# Mutating a nanobody against a Vibrio N-acetyltransferase family protein

The target was an N-acetyltransferase family protein from Vibrio: SLFSSTTKYQLYVATENGVLLGFACSQQYRAISAFDDTVEVTVYLAQEAKGKGLGSKLYTQLFSSIRAYGVHRVLSGVALPNDASVALHKRFGFREVGVFNEYAKKHGQYISSVWLEKAFNVESAL

The starting nanobody, numbered sequentially rather than by an antibody scheme, was: QVQLQESGGGLVQAGGSLRLSCAASGTTYKPEFMGWYRQAPGKERELVAGITSGGVTLYADSVKGRFTISRDNAKNTVYLQMNSLKPEDTAVYYCAVRFGPDPRSGGSKTYWGQGTQVTVSS

Modelled complex:
Amino acid sequence: SLFSSTTKYQLYVATENGVLLGFACSQQYRAISAFDDTVEVTVYLAQEAKGKGLGSKLYTQLFSSIRAYGVHRVLSGVALPNDASVALHKRFGFREVGVFNEYAKKHGQYISSVWLEKAFNVESAL
Amino acid sequence: QVQLQESGGGLVQAGGSLRLSCAASGTTYKPEFMGWYRQAPGKERELVAGITSGGVTLYADSVKGRFTISRDNAKNTVYLQMNSLKPEDTAVYYCAVRFGPDPRSGGSKTYWGQGTQVTVSS
Repeated sequence: SLFSSTTKYQLYVATENGVLLGFACSQQYRAISAFDDTVEVTVYLAQEAKGKGLGSKLYTQLFSSIRAYGVHRVLSGVALPNDASVALHKRFGFREVGVFNEYAKKHGQYISSVWLEKAFNVESAL
Repeated sequence: QVQLQESGGGLVQAGGSLRLSCAASGTTYKPEFMGWYRQAPGKERELVAGITSGGVTLYADSVKGRFTISRDNAKNTVYLQMNSLKPEDTAVYYCAVRFGPDPRSGGSKTYWGQGTQVTVSS
């Protein structure tokens, strides 16, 4: 079996028949202690893996594994257009915070991203 | 075109060490994921270790504590330091690399090296 880190920063990889289908990870948002309880998450899927519920499986595993580490907020930036990723994030309780318009440049094109936030472990704070 | 060059394999006695390297060339984009898979004869290819562009790592249980993955983002190179090698580690080791979802940066495709043989004798 695979073993991920025992911290709030985790990586899960989906492999099928020796083929890498996708991965999901949680990572440090900023290297400033004020943000230590906030993580940024990312999920990438191979084209062949889309439509098979794999993003949901990866995020289920990821969020289960980080629950014990004092994560308060989870952020994700999704390059647009990507309706499937936005829908996945909304299914996991993320809400759209806003769009950064054309703030990145790749291949001579400006890229917008929507940023989403998930409140994490809110109910256990009682 | 993206090209992967693996090196560092070979024959080593049990308890020994090897360091594998895999350099990705033919692109200016930083891989979002780099990893090592291995395949022993008669077995399915399996993930050994992975690392994201942000340095988050994952290891197979069978190698944890003995292998260390690292990367040099400036050189688009991933390394696997393999210590305390066992005969069970004998396999062909393959580098796997993924870029972001933009088709011009490699899209959703996984790039694979041709493999490097690691043989651990008892």

Every structure and binding outcome here was computed, and nothing was tested at the bench.

## The CDR loops

Round 1 made P101F and S108Y in the binder's CDR3, where P101 had rested on target Y44 and S108 on target A46 and Q47. The pair was predicted to weaken binding greatly, so the starting design remained the parent sequence, the best so far and the basis for the next mutations. The model could not place the variant reliably. The aromatic rings may have been too bulky, or the loop may have needed proline's rigidity.

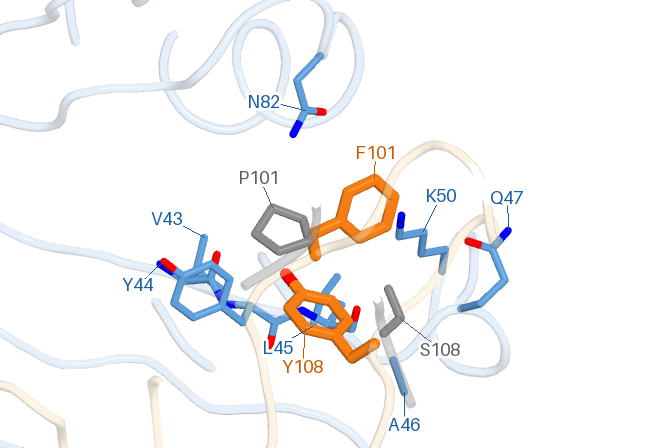
Binder S108Y and P101F are overlaid on the earlier pose near target Y44, A46 and Q47, with old side chains gray, new ones orange and target residues blue. The close-ups each come from a single predicted structure, whose polar contacts are dashed; only those that persist from model to model count as bonds in the text.

Round 2 tried G54V and V56R in CDR2. Binder G54 had grazed target Q27, while V56 sat among target Y9, Q10, L11 and Q27. The variant scored far below the parent sequence and had no dependable binding mode. A long, charged arginine was plausibly a poor substitute for a compact valine, though the loss of a flexible glycine could also have mattered.

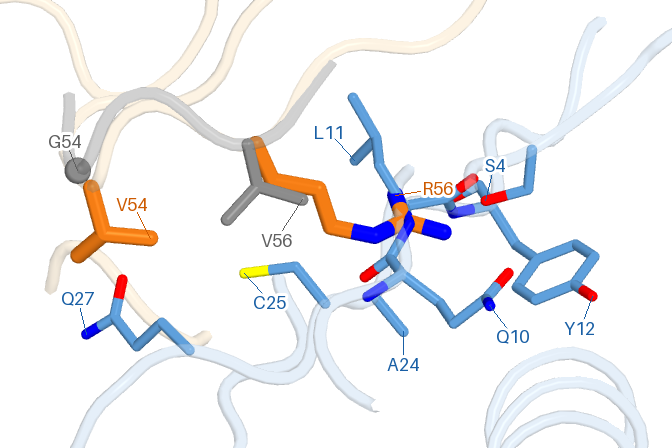
Binder V56R and G54V are overlaid on the earlier pose beside target Q10, L11 and Q27.

Round 3 combined Y29R, E32P, I51L and T110D. Binder Y29 had hydrogen-bonded to target H107, E32 lay against target Y44, I51 brushed target L11, and T110 met target L20. By the model, the result was much less likely to bind. Its position was uncertain, but proline could have distorted CDR1, and aspartate would pay a price for shedding water beside a leucine.

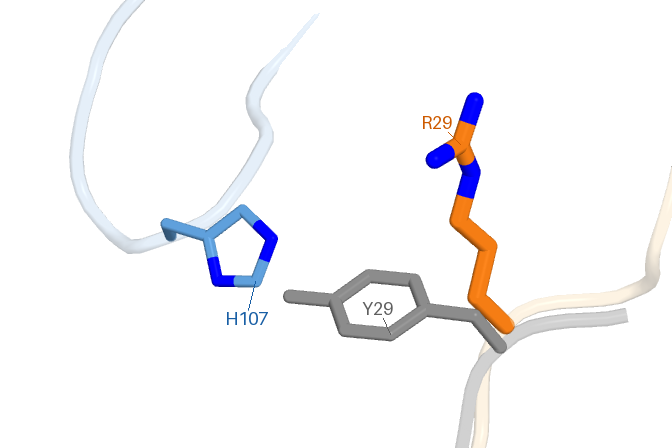
Binder Y29R is overlaid on the earlier pose next to target H107.

Round 4 introduced E32V and G54R, changing the binder glutamate on target Y44 and the glycine near target Q27. This was computed to be favorable, and both mutations entered the parent sequence. Binder V32 touched target F23 as well as Y44. Binder R54 lay along target Q27, hydrogen-bonded to the backbone of target Q28 and formed a salt bridge with target E40. Reaching polar partners that glycine could not was a likely benefit, although neither mutation was tested alone.

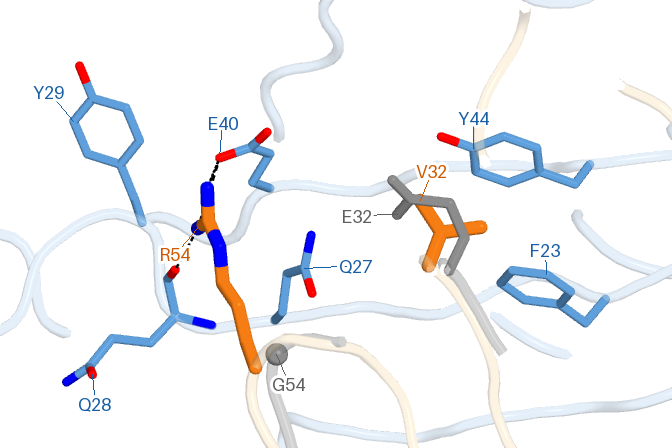
Binder G54R and E32V appear with target F23, Q27, Q28, E40 and Y44.

## Around target L11 and L20

Round 5 made G50L, D102E, R104K and T110S. Binder G50 had skimmed target L11, and T110 touched target L20. Binder D102 and R104 both met target H107, the arginine with a hydrogen bond. The set scored far below the parent sequence, and no convincing complex emerged. Three mutations were chemically conservative, which cast some suspicion on crowding by leucine at position 50, but even conservative swaps can break a hydrogen bond.

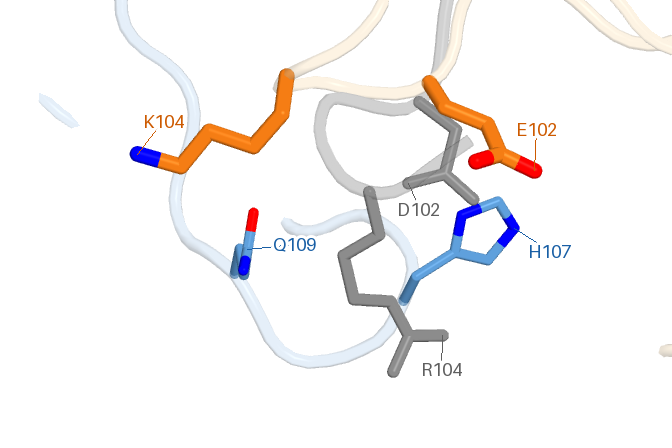
Binder D102E and R104K are shown with target H107 and Q109.

Round 6 tested V56W and T110W, replacing the binder valine between target Y9, Q10, L11 and Q27 and the threonine on target L20. Predicted binding weakened sharply, and the model found no trustworthy arrangement for the two proteins. At least one site probably lacked room for tryptophan.

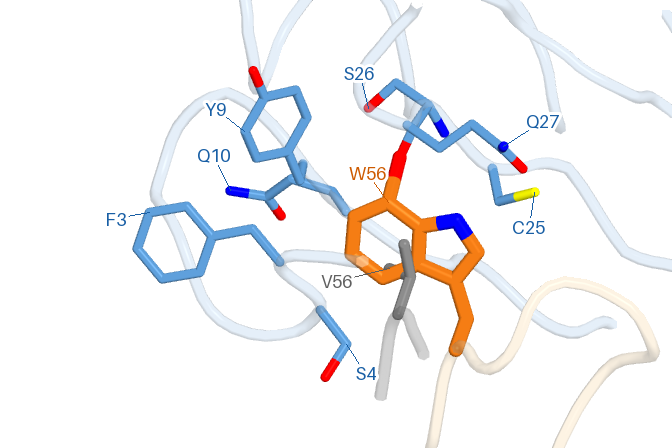
Binder V56W is drawn among target Y9, Q10, C25 and Q27.

Round 7 made R98L and S108V in CDR3, where R98 had leaned on target L20 and S108 on target A46. The pair was predicted to strengthen binding and was carried forward. Binder L98 touched target L20 and F23, and V108 touched target L45 and A46. Elsewhere, binder Y37, R45 and T52 gained packing, while Y29 and D102 lost contacts around target K106 and H107. Modest hydrophobic side chains likely matched these nonpolar surfaces better than a charge and a hydroxyl had.

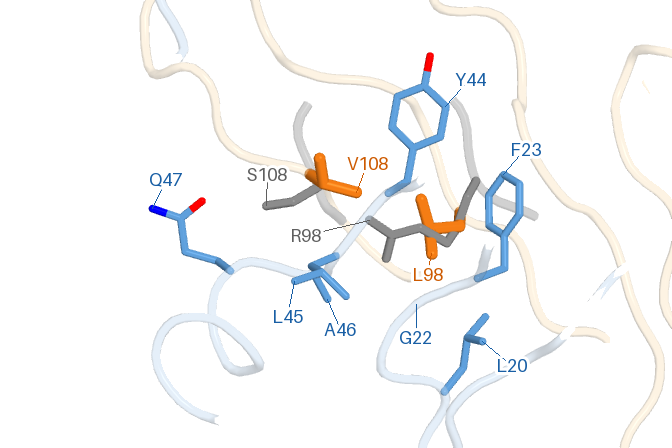
Binder R98L and S108V are shown with target L20, F23, L45 and A46.

## CDR2 and its neighbors

Round 8 paired R54N with T57L. Binder R54 had engaged target Q27, Q28 and E40, whereas T57 only grazed target L11. The variant was computed to be strongly unfavorable and could not be positioned with confidence. Asparagine may have been too short to replace arginine's contacts, though the new leucine could have shared the blame.

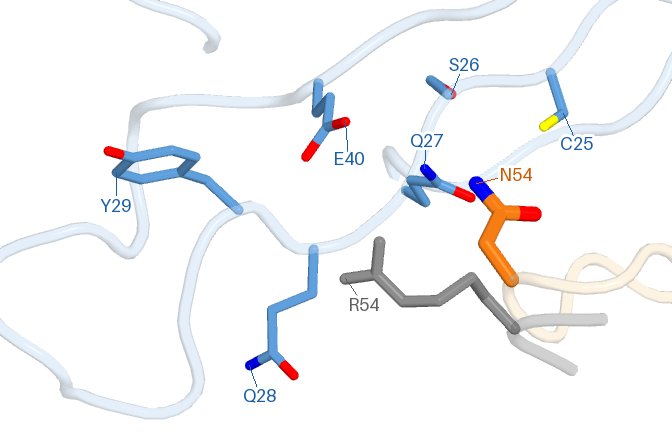
Binder R54N is overlaid on the earlier pose near target Q27, Q28 and E40.

Round 9 combined R54E, V56I, P103L and G106R. Binder R54 had bridged to target E40, V56 nestled by target Y9 through L11 and Q27, P103 met target H107, and G106 skirted target K50. The design scored below the parent sequence. Binder E54 still touched target Q27 but lost the hydrogen bond and salt bridge. Binder I56 kept valine's partners, L103 shifted to target Q109 and I111, and R106 made only glancing contact. Placing an acid near target E40 seemed the likeliest cost.

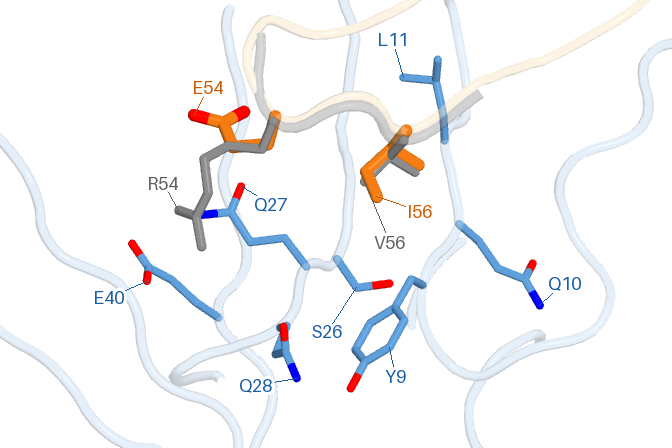
Binder V56I and R54E appear with target Y9, L11, Q27 and E40.

Round 10 made V32E, L58V, Y59F and G107D. Binder V32 had touched target F23 and Y44, and L58 target F3, L11 and V13. Binder Y59 had brushed target L2 and F3, and G107 target Q47. The model rated this variant more likely to bind, and it became the parent sequence.

The restored binder E32 kept both aromatic partners, suggesting that valine had not been essential there. Binder V58 met target S4 and L11, F59 formed a backbone-to-backbone hydrogen bond with target F3, and D107 stayed peripheral. Binder Y29 also regained its bond to the backbone of target H107. The smaller residue at 58 may have let the target's N-terminus settle closer, but the four effects could not be separated.

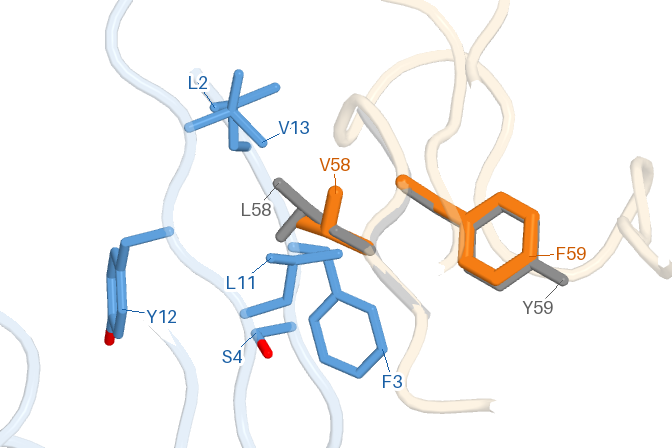
Binder L58V and Y59F are drawn beside target F3, S4, L11 and V13.

## The patch around target F23 and its rim

Round 11 tried Y29A and F33P in CDR1. Binder Y29 had held target H107, and F33 covered target L11, V13, L20 and F23. The mutations were predicted to weaken binding. Binder A29 scarcely reached target H107, and P33 retained only target F23. Lost hydrophobic coverage probably outweighed gains elsewhere, including a hydrogen bond from binder T52 to target Q27.

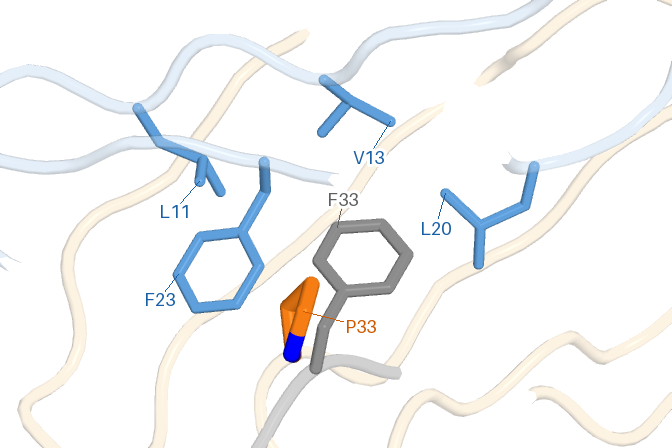
Binder F33P is shown with target L11, V13, L20 and F23.

Round 12 introduced E32K, A96W, G106L and V108A. Binder E32 had rested on target F23 and Y44, and V108 on target L45 and A46. Binder A96 had grazed target L20, and G106 had no consistent partner. The variant scored far below the parent sequence.

New contacts did form: binder W96 spread over target T15 and G18 through L20, A108 made backbone hydrogen bonds with target L45 and Q47, and D107 paired with target K50. However, binder K32 came close to the like charge of target K106, and binder Y37 lost its hydrogen bond to target T15 and its contact with L20. Repulsion and a disturbed framework contact may have cost more than the additions repaid.

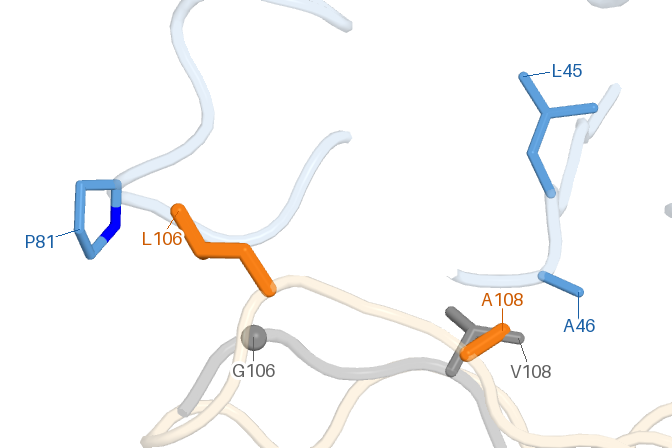
Binder V108A and G106L appear with target L45, A46 and P81.

Round 13 made Y29L and R54H, replacing the binder tyrosine on target H107 and the arginine spanning target Q27, Q28 and E40. Predicted binding was essentially unchanged, and the parent sequence was retained. Binder L29 lay against target K106 and H107, while H54 touched and hydrogen-bonded to target Q27. The salt bridge thus appeared dispensable in this combination, perhaps because the new contacts compensated.

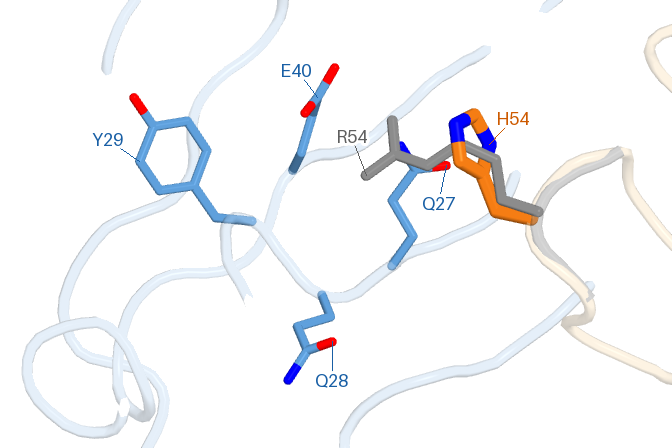
Binder R54H is drawn with target Q27, Q28 and E40.

Round 14 combined Y29N, G50Y, T52Y and V56A. Binder Y29 had bonded to target H107, and G50 lay just within reach of target L11. Binder T52 had met target L11, F23 and C25, and V56 target Y9 through L11 and Q27. By the model, binding became far less likely, and no credible placement was found. Two tyrosines may have overfilled the space near target L11, while alanine would have offered less packing than valine.

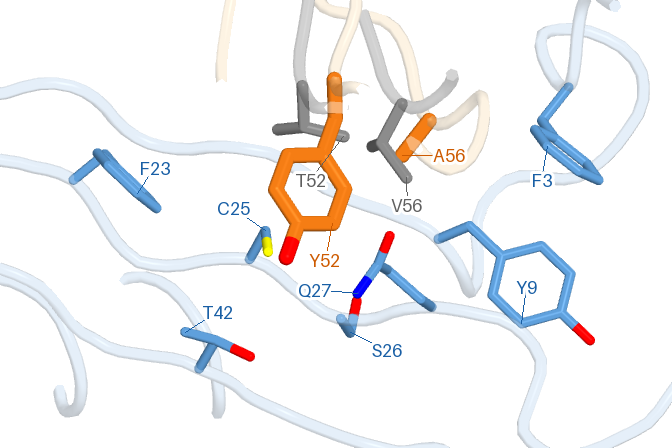
Binder V56A and T52Y are shown among target Y9, F23, C25 and Q27.

Round 15 tested F33L and T110A. Binder F33 had spanned target L11, V13, L20 and F23, and T110 touched target L20. The variant scored about level with the parent sequence and was not adopted. Both new residues kept the same partners, suggesting that neither the aromatic ring at 33 nor the hydroxyl at 110 was required.

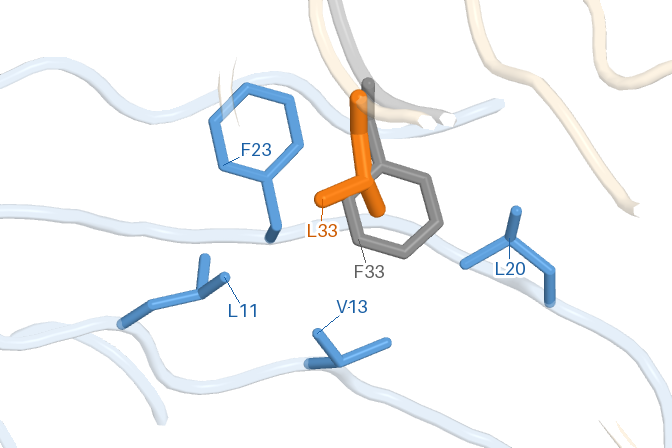
Binder F33L appears beside target L11, V13, L20 and F23.

Round 16 made L98Y and P101R. In this parent sequence, binder L98 lay on target F23 and Y44, while P101 touched target Y44 and hydrogen-bonded through its backbone to target K106. The pair was computed to be highly unfavorable. Binder Y98 kept leucine's partners, but R101 moved to target P81 and N82, near the positive charge of target K50. Binder E32, Y37 and T52 also lost packing. Repulsion and the missing proline were plausible causes, as was tyrosine's extra bulk.

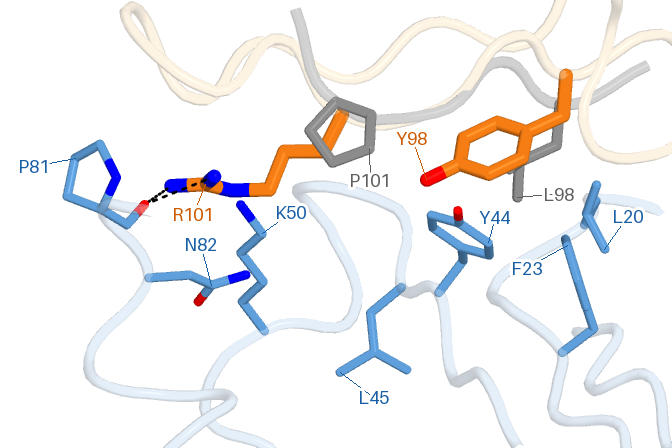
Binder L98Y and P101R are drawn with target F23, Y44, K50, P81 and N82.

Round 17 tried E32I and F33V. Binder E32 had contacted target F23 and Y44, and F33 target L11, V13, L20 and F23. Binding was predicted to weaken greatly. Binder I32 kept the same neighbors, but V33 reached only target F23, and binder Y29 lost its hydrogen bond to target H107. Valine, like proline and unlike leucine, seemed too short to cover the patch, although E32I may have contributed.

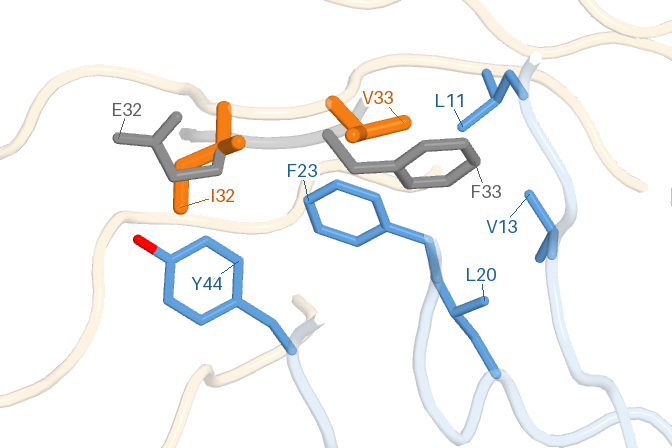
Binder F33V and E32I are shown with target L11, V13, L20, F23 and Y44.

## The whole interface

The best design came from round 10 and scored far above the start. It carried G54R, L58V, Y59F, R98L, G107D and S108V: QVQLQESGGGLVQAGGSLRLSCAASGTTYKPEFMGWYRQAPGKERELVAGITSRGVTVFADSVKGRFTISRDNAKNTVYLQMNSLKPEDTAVYYCAVLFGPDPRSGDVKTYWGQGTQVTVSS

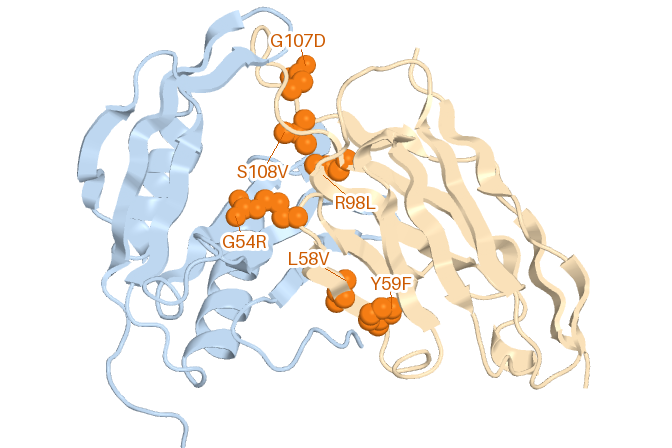
The whole final complex shows the target in pale blue and the binder in pale orange, with side chains that differ from the start as orange spheres.

Because mutations always came in groups, preferences at single positions remained inferences. The predictions favored covering the target's hydrophobic L11, V13, L20 and F23 with phenylalanine or leucine at binder position 33, supported by leucine at 98. They also favored binder P101 on target Y44, V108 on target L45 and A46, and an undisturbed framework Y37 on target T15.

In CDR2, the model preferred small residues at 50 and 52, compact hydrophobic ones at 56 and 58, and backbone hydrogen bonds from 59 and 61 to the target's N-terminus. Binder position 54 did best with a side chain able to hydrogen-bond around target Q27, either arginine or apparently histidine.

The changes to avoid, by these predictions, were shrinking binder position 33 to valine or proline, adding bulk at 50, 52, 56, 96 or 110, and bringing like charges together. That meant no acid at binder 54 near target E40, and no positive charge at binder 32 or 101 near target K106 or K50.